Side-chain swaps in a minibinder designed against ribosomal protein L7Ae

The binder covered a patch of Bacillaceae ribosomal protein L7Ae formed by two helical stretches and the loops that follow them. One stretch was rich in lysine and arginine, and the other carried a mix of charged and polar side chains ending in adjacent tyrosines. All structures and outcomes described here came from computational prediction, and real binding may differ.

Target sequence: MTASFLSFLGLAARAGRVKTGDDTVLKEMRKGSLHLVIIASDASPNTQKKFRDKSSYYHVPMLIAKDRDSLGQAIGKHSRVIVGVTDKGFANKLISMLDD

Starting binder, 93 residues: SAEIDRIVEEIDRFLSQIWERYMAPYPGAGLAELAIVLRSVPVEDARRIRRQLRRYRRLFRENPELRREYPGAQRAVEQIYELVRRELRRRGQ

Computed backbone of the complex, before any changes:
Amino acid sequence: MTASFLSFLGLAARAGRVKTGDDTVLKEMRKGSLHLVIIASDASPNTQKKFRDKSSYYHVPMLIAKDRDSLGQAIGKHSRVIVGVTDKGFANKLISMLDD
Amino acid sequence: SAEIDRIVEEIDRFLSQIWERYMAPYPGAGLAELAIVLRSVPVEDARRIRRQLRRYRRLFRENPELRREYPGAQRAVEQIYELVRRELRRRGQ
Repeated sequence: MTASFLSFLGLAARAGRVKTGDDTVLKEMRKGSLHLVIIASDASPNTQKKFRDKSSYYHVPMLIAKDRDSLGQAIGKHSRVIVGVTDKGFANKLISMLDD
Repeated sequence: SAEIDRIVEEIDRFLSQIWERYMAPYPGAGLAELAIVLRSVPVEDARRIRRQLRRYRRLFRENPELRREYPGAQRAVEQIYELVRRELRRRGQ
């Protein structure tokens, strides 16, 4: 595997293009600076619904992928349920990796 | 500032209420689906939504810091306002 979704997410994090946490990611949506939100597949139904609705009216693409431990590990953190990408280029690449 | 943060949090709560009340059967639905759903919203509800969105649009218009810091919220308000305005016009309201 030459490049994986989680490996590329880690690159985005090292480039300073990742935010995590409920309040932080929502604030970035409101600012118009979030280009992708990734929700862990093991997030609660309430969390998934909340971000699905927010993503809809703020026009931010949303992926439900992986799990909180994998997402956290990829970005050099503890487990993370919500990961936001603040760069359009990284966001588009990550989206394309899961469309395949 | 704390004041503009509070304003945008109020706006966010209002948009969430629209989704909770009218978009609940359509998880993940966006503005295209809202345009369709609005055809079934009671006229008094649509008028109330238009009035509140007009108030938020005025807040952005009168507050340069709000526009500068929260263009994402401004865009959401403008887009939803346009959908509600178009539907009320279609109904002659």

In the starting model, the binder's first helix lay across target R30, K54, Y57 and Y58. A loop bearing binder Y70 met target K27, R30 and K31, and the fifth helix ran from target R30 toward H59. Each candidate was compared with the parent sequence, meaning the best design up to that point. Swaps always refer to binder positions.

With P27K+A76I in place, the binder was predicted to bind the target less well. The loop lysine rested against target R52, which the proline had only grazed, bringing like charges together. In the fifth helix, I76 reached target Y57 as well as Y58, but binder D12 lost its packing with Y58 and binder W19 with target S56. Either charge repulsion or crowding could have been responsible.

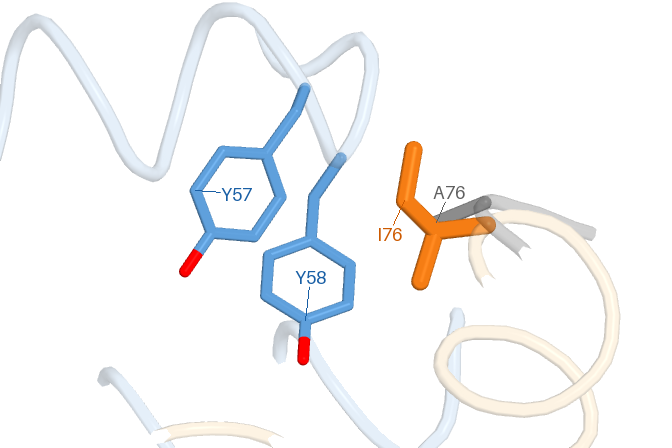
The A76I swap beside target Y57 and Y58, with the old side chain gray, the new one orange and target residues blue. Each close-up shows one of several predicted models, with close polar atoms joined by dashes; the text counts only contacts that most of the models share.

The P25E+Q79R variant, modelled with the target, appeared to be a stronger binder. Loop position 25 had no lasting target contact before or after. In the fifth helix, R79 still lay against target H59 but lacked the glutamine's hydrogen bond. Binder D5 also lost its salt bridge to target K27, and binder L31 its contact with H59. These changes did not explain the gain, although the pair of swaps was carried into the new parent sequence.

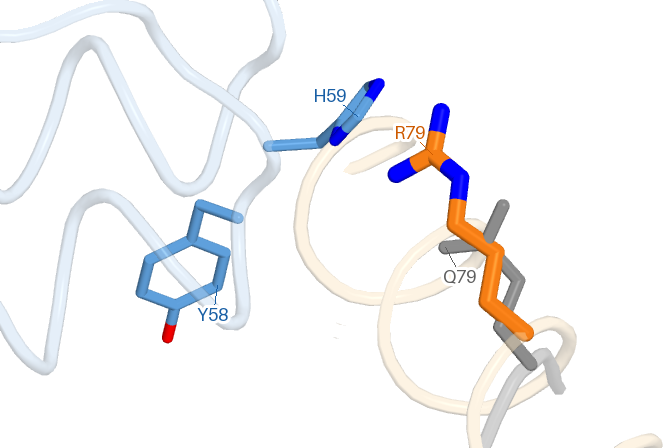
The Q79R swap with target Y58 and H59.

On making D12R+Y70Q, recognition of the target was expected to deteriorate sharply, and no reliable bound arrangement emerged. In the parent's first helix, D12 had formed salt bridges with target R30 and K54 and hydrogen bonds with Y57 and Y58. Arginine would put a positive charge between those basic residues, while glutamine would remove the ring resting on target K27, R30 and K31. Both were plausible causes.

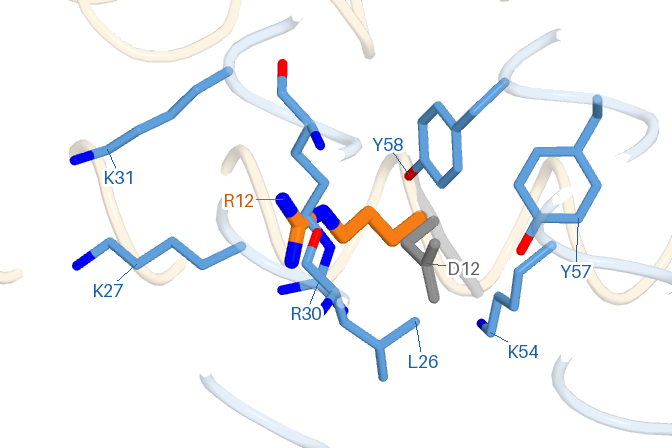
The D12R swap laid onto the parent's pose, with target residues including R30, K54, Y57 and Y58.

With V8M alone, the computed binding was weaker. Valine and methionine both leaned on target R30 from the first helix, and binder A73 gained a contact with the same arginine. The contacts gave no clear reason for the decline, though a compact side chain may fit there better than a long, flexible one.

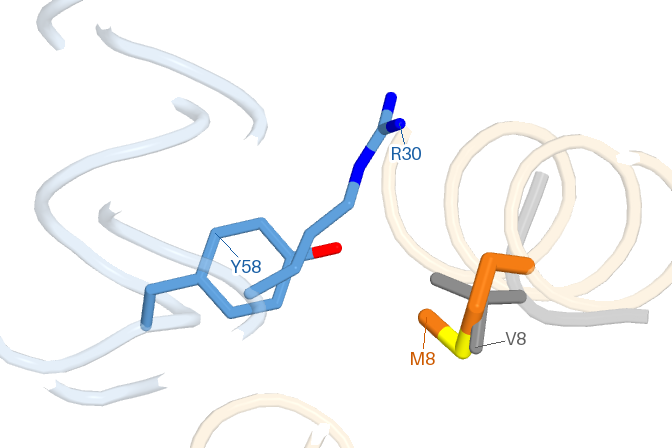
The V8M swap near target R30 and Y58.

The Y70S+R79D variant was modelled as a weaker binder. Serine only brushed target R30 and K31, where tyrosine had covered both along with K27. D79 traded the arginine's packing against target H59 for a hydrogen bond. Binder R75 and A76 picked up contacts, but D12 and W19 lost some of theirs. Removal of the aromatic ring was a likely contributor, though its effect was not separated from the charge reversal.

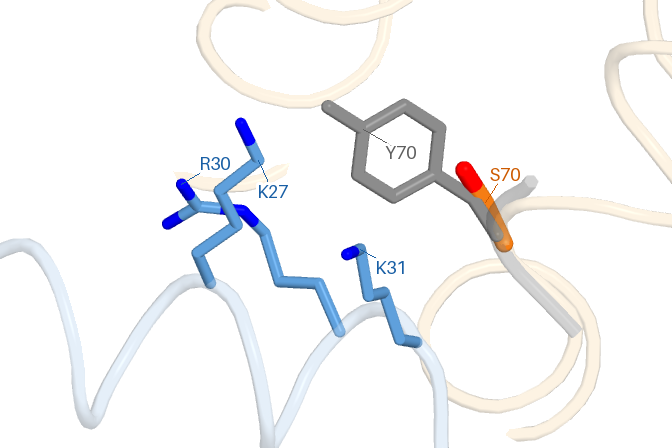
The Y70S swap facing target K27, R30 and K31.

After P27L+Y70H, predicted recognition fell steeply. Leucine, like proline, scarcely reached target R52. Histidine retained target R30 and K31 but lost K27, and binder D12 gave up its backbone hydrogen bond with target Y57 and its packing with Y58. A smaller, more polar ring may cover the long basic side chains poorly, and replacing proline may also have altered its loop.

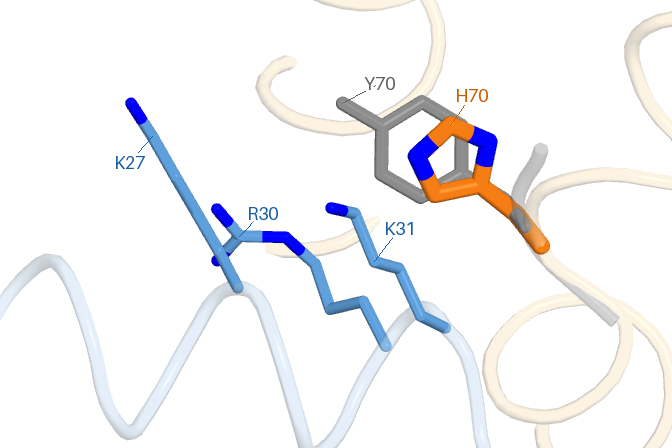
The Y70H swap facing target K27, R30 and K31.

With E9R+R79Q in place, the binder was expected to bind less well. Position 9 in the first helix remained at the fringe of target R30, but now carried the same charge as that residue. The restored Q79 no longer held target H59 and only skimmed Y57. The result was consistent with a benefit from R79, but repulsion at position 9 could equally account for it.

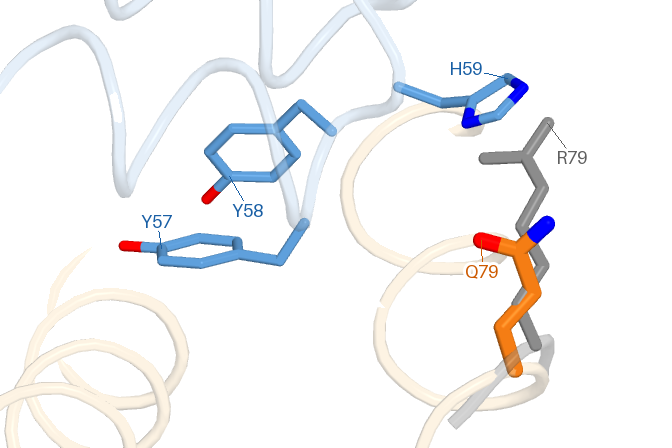
The R79Q swap with target Y57, Y58 and H59.

In the modelled complex, L15V+P27Y seemed a weaker binder. V15 still met target Y57, and the new loop tyrosine made no more of target R52 than proline had. Binder D12 lost some of its hold on target Y57 and Y58, and binder W19 slipped off target S56. Valine is shorter than leucine and less suited to a helix, which may have disturbed the seating of the first helix.

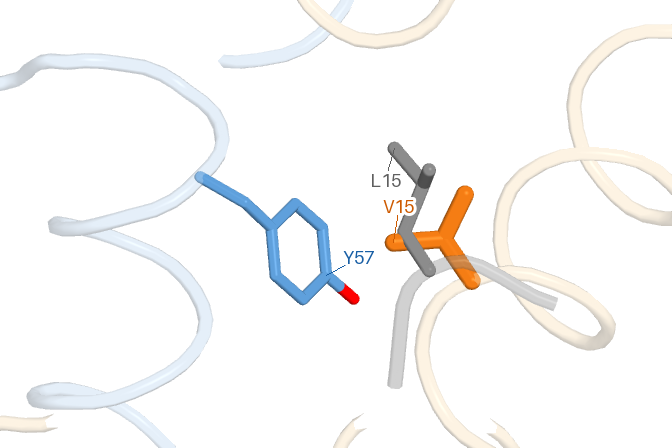
The L15V swap against target Y57.

Following Y70F+R75I, recognition was predicted to continue about unaltered, and the parent was retained. Phenylalanine covered target K27, R30 and K31 just as tyrosine had, suggesting that the ring mattered more than the hydroxyl. At position 75 in the fifth helix, isoleucine gave up only a marginal contact with target G32.

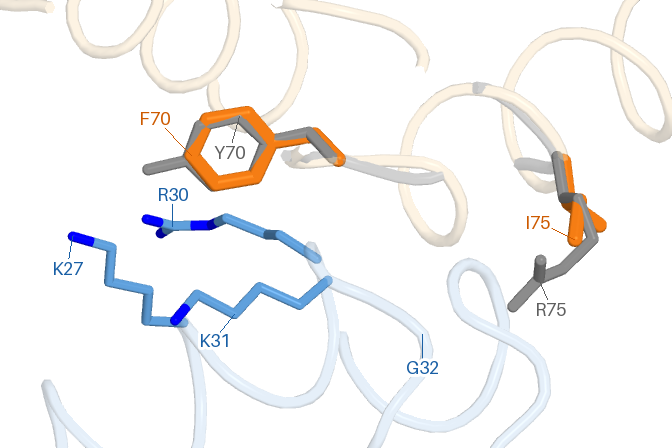
The Y70F and R75I swaps with target K27, R30, K31 and G32.

With L15K+G72N, the binder was computed to bind far worse. K15 stayed against target Y57 and added a hydrogen bond to Y58. Near the start of the fifth helix, N72 kept the glycine's backbone-to-backbone hydrogen bond with target R30, touched R30 and G32, and bonded to the backbone of target M29 and Y58. Binder D5 regained its salt bridge, while D12 and W19 each lost ground. The added contacts may have come at the cost of burying a charge at 15 or forcing a side chain into a tight backbone approach at 72.

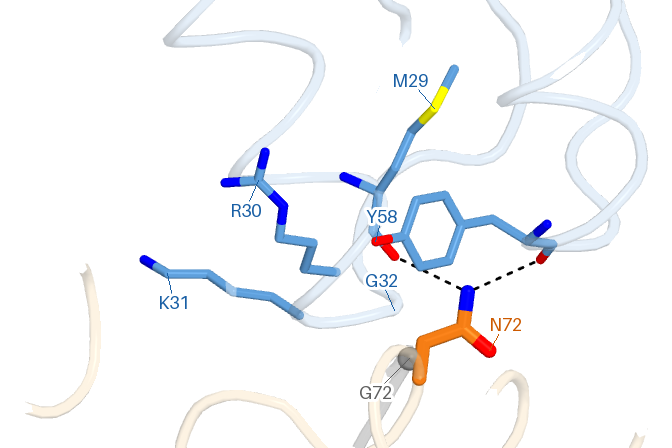
The G72N swap among target M29, R30, K31, G32 and Y58.

The Y56F+P71R variant appeared no different as a binder in the model and was not adopted. Binder position 56, in the third helix, stayed clear of the target. R71 only grazed target R30 and K31, whereas proline had sat against K31. Binder D12 again lost its backbone hydrogen bond with target Y57 and its packing with Y58, so those losses alone probably did not explain the earlier declines.

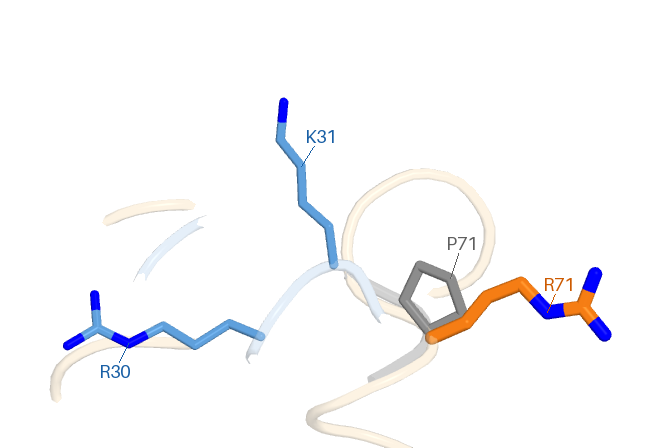
The P71R swap near target R30 and K31.

When W19F was made alone, expected recognition remained about the same, and tryptophan was kept. The smaller ring in the first helix still met target D53 and Y57 but no longer S56. Binder L31 took over from A29 in forming a backbone hydrogen bond with S56 and also reached Y57, while D5 gained its salt bridge and D12 lost some contacts. The interface seemed able to adjust around either aromatic residue.

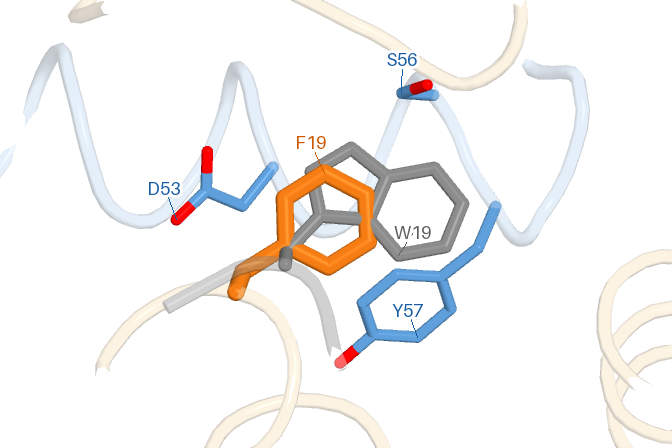
The W19F swap with target D53, S56 and Y57.

With S16D+P27S in place, the binder was predicted to bind better, and this became the parent sequence. In the first helix, D16 turned the serine's hydrogen bond with target K54 into a salt bridge and kept a hydrogen bond to Y57. Binder W19 gained a hydrogen bond to target S56, and D12 lost one to Y57. S27 remained only near the edge of target R52. Charge pairing was the more evident explanation, although neither swap was tested alone.

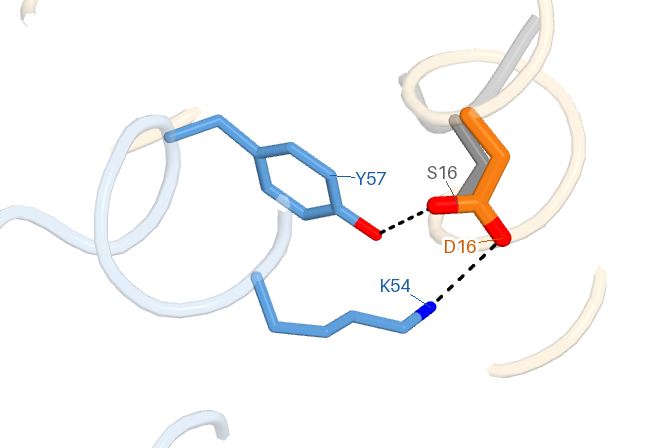
The S16D swap with target K54 and Y57.

The S27L+Y70W variant came out of modelling as a weaker binder. Tryptophan covered the same target K27, R30 and K31 as tyrosine, while leucine lost the faint contact with target R52. The hydrogen bond from binder W19 to target S56 disappeared. The larger ring brought no new partners, and the decline could have arisen at either position.

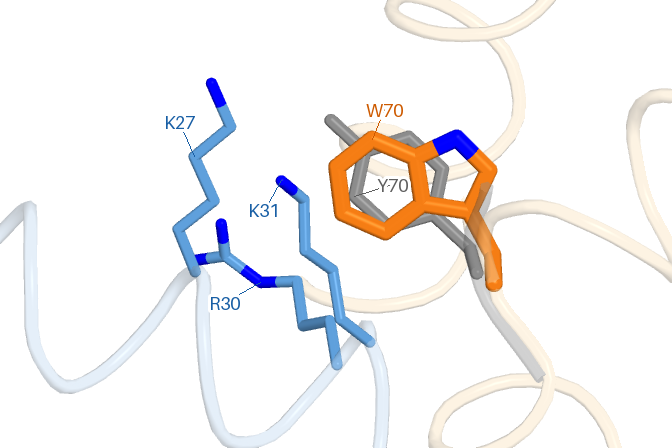
The Y70W swap facing target K27, R30 and K31.

Once W19H+Y70E was introduced, predicted recognition deteriorated greatly, and the model could not place the binder with confidence. The parent's W19 had spanned target D53, S56 and Y57, and its Y70 had spanned target K27, R30 and K31. Both large rings gave way to smaller, more polar groups. Glutamate's favorable charge was apparently not enough to offset the combined loss of aromatic surface.

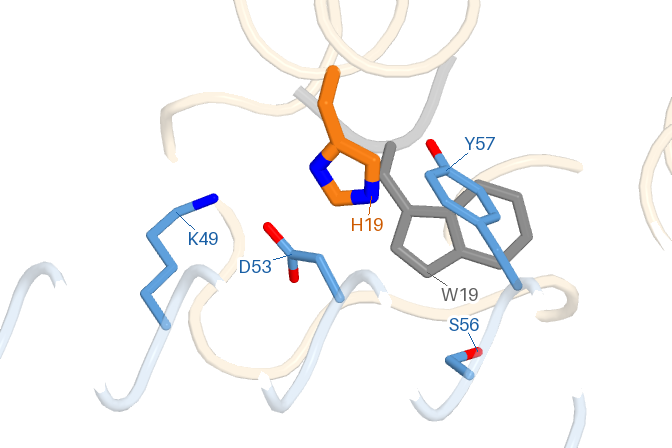
The W19H swap with target K49, D53, S56 and Y57.

With L34F alone, the computed binding improved, and the swap was kept. Neither residue at this position in the second helix had a steady contact with the target. Nevertheless, binder D16 settled against target Y57 and binder L31 regained target H59, while D12 lost its packing with target R30 but kept the salt bridge. The effect was presumably indirect, perhaps through altered packing among the binder's helices.

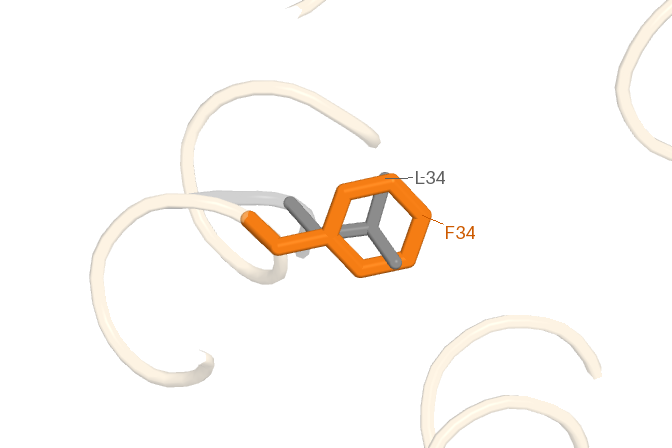
The L34F swap, with no target residue close enough to be drawn.

The best design overall carried S16D+P25E+P27S+L34F+Q79R. It was predicted to bind far better than the starting design, with a confidently modelled interface.

Final sequence: SAEIDRIVEEIDRFLDQIWERYMAEYSGAGLAEFAIVLRSVPVEDARRIRRQLRRYRRLFRENPELRREYPGAQRAVERIYELVRRELRRRGQ

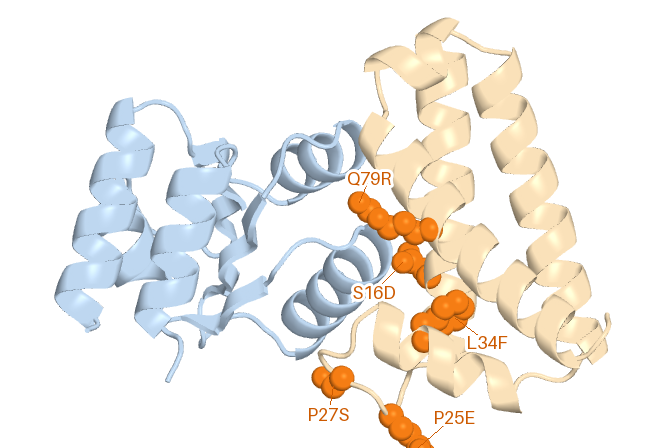
The whole final complex, with the target pale blue, the binder pale orange and side chains that differ from the start as orange spheres.

Taken together, the predictions favored a binder that offered acidic side chains at 12 and 16 to target R30 and K54, and surrounded target Y57 and Y58 with nonpolar residues such as L15, A76 and I80. They favored tryptophan or phenylalanine at 19, against target D53 and Y57, and tyrosine or phenylalanine at 70, across target K27, R30 and K31. The best design also kept a compact valine at 8 and glycine at 72 beside target R30, placed arginine at 79 against target H59, and had phenylalanine at 34 behind the interface. The models argued against methionine at 8. With less certainty, because those swaps came in pairs, they also disfavored positive charge at 9, 12 or 15, small or polar replacements for the rings at 19 and 70, and added bulk at 27, 72 or 76.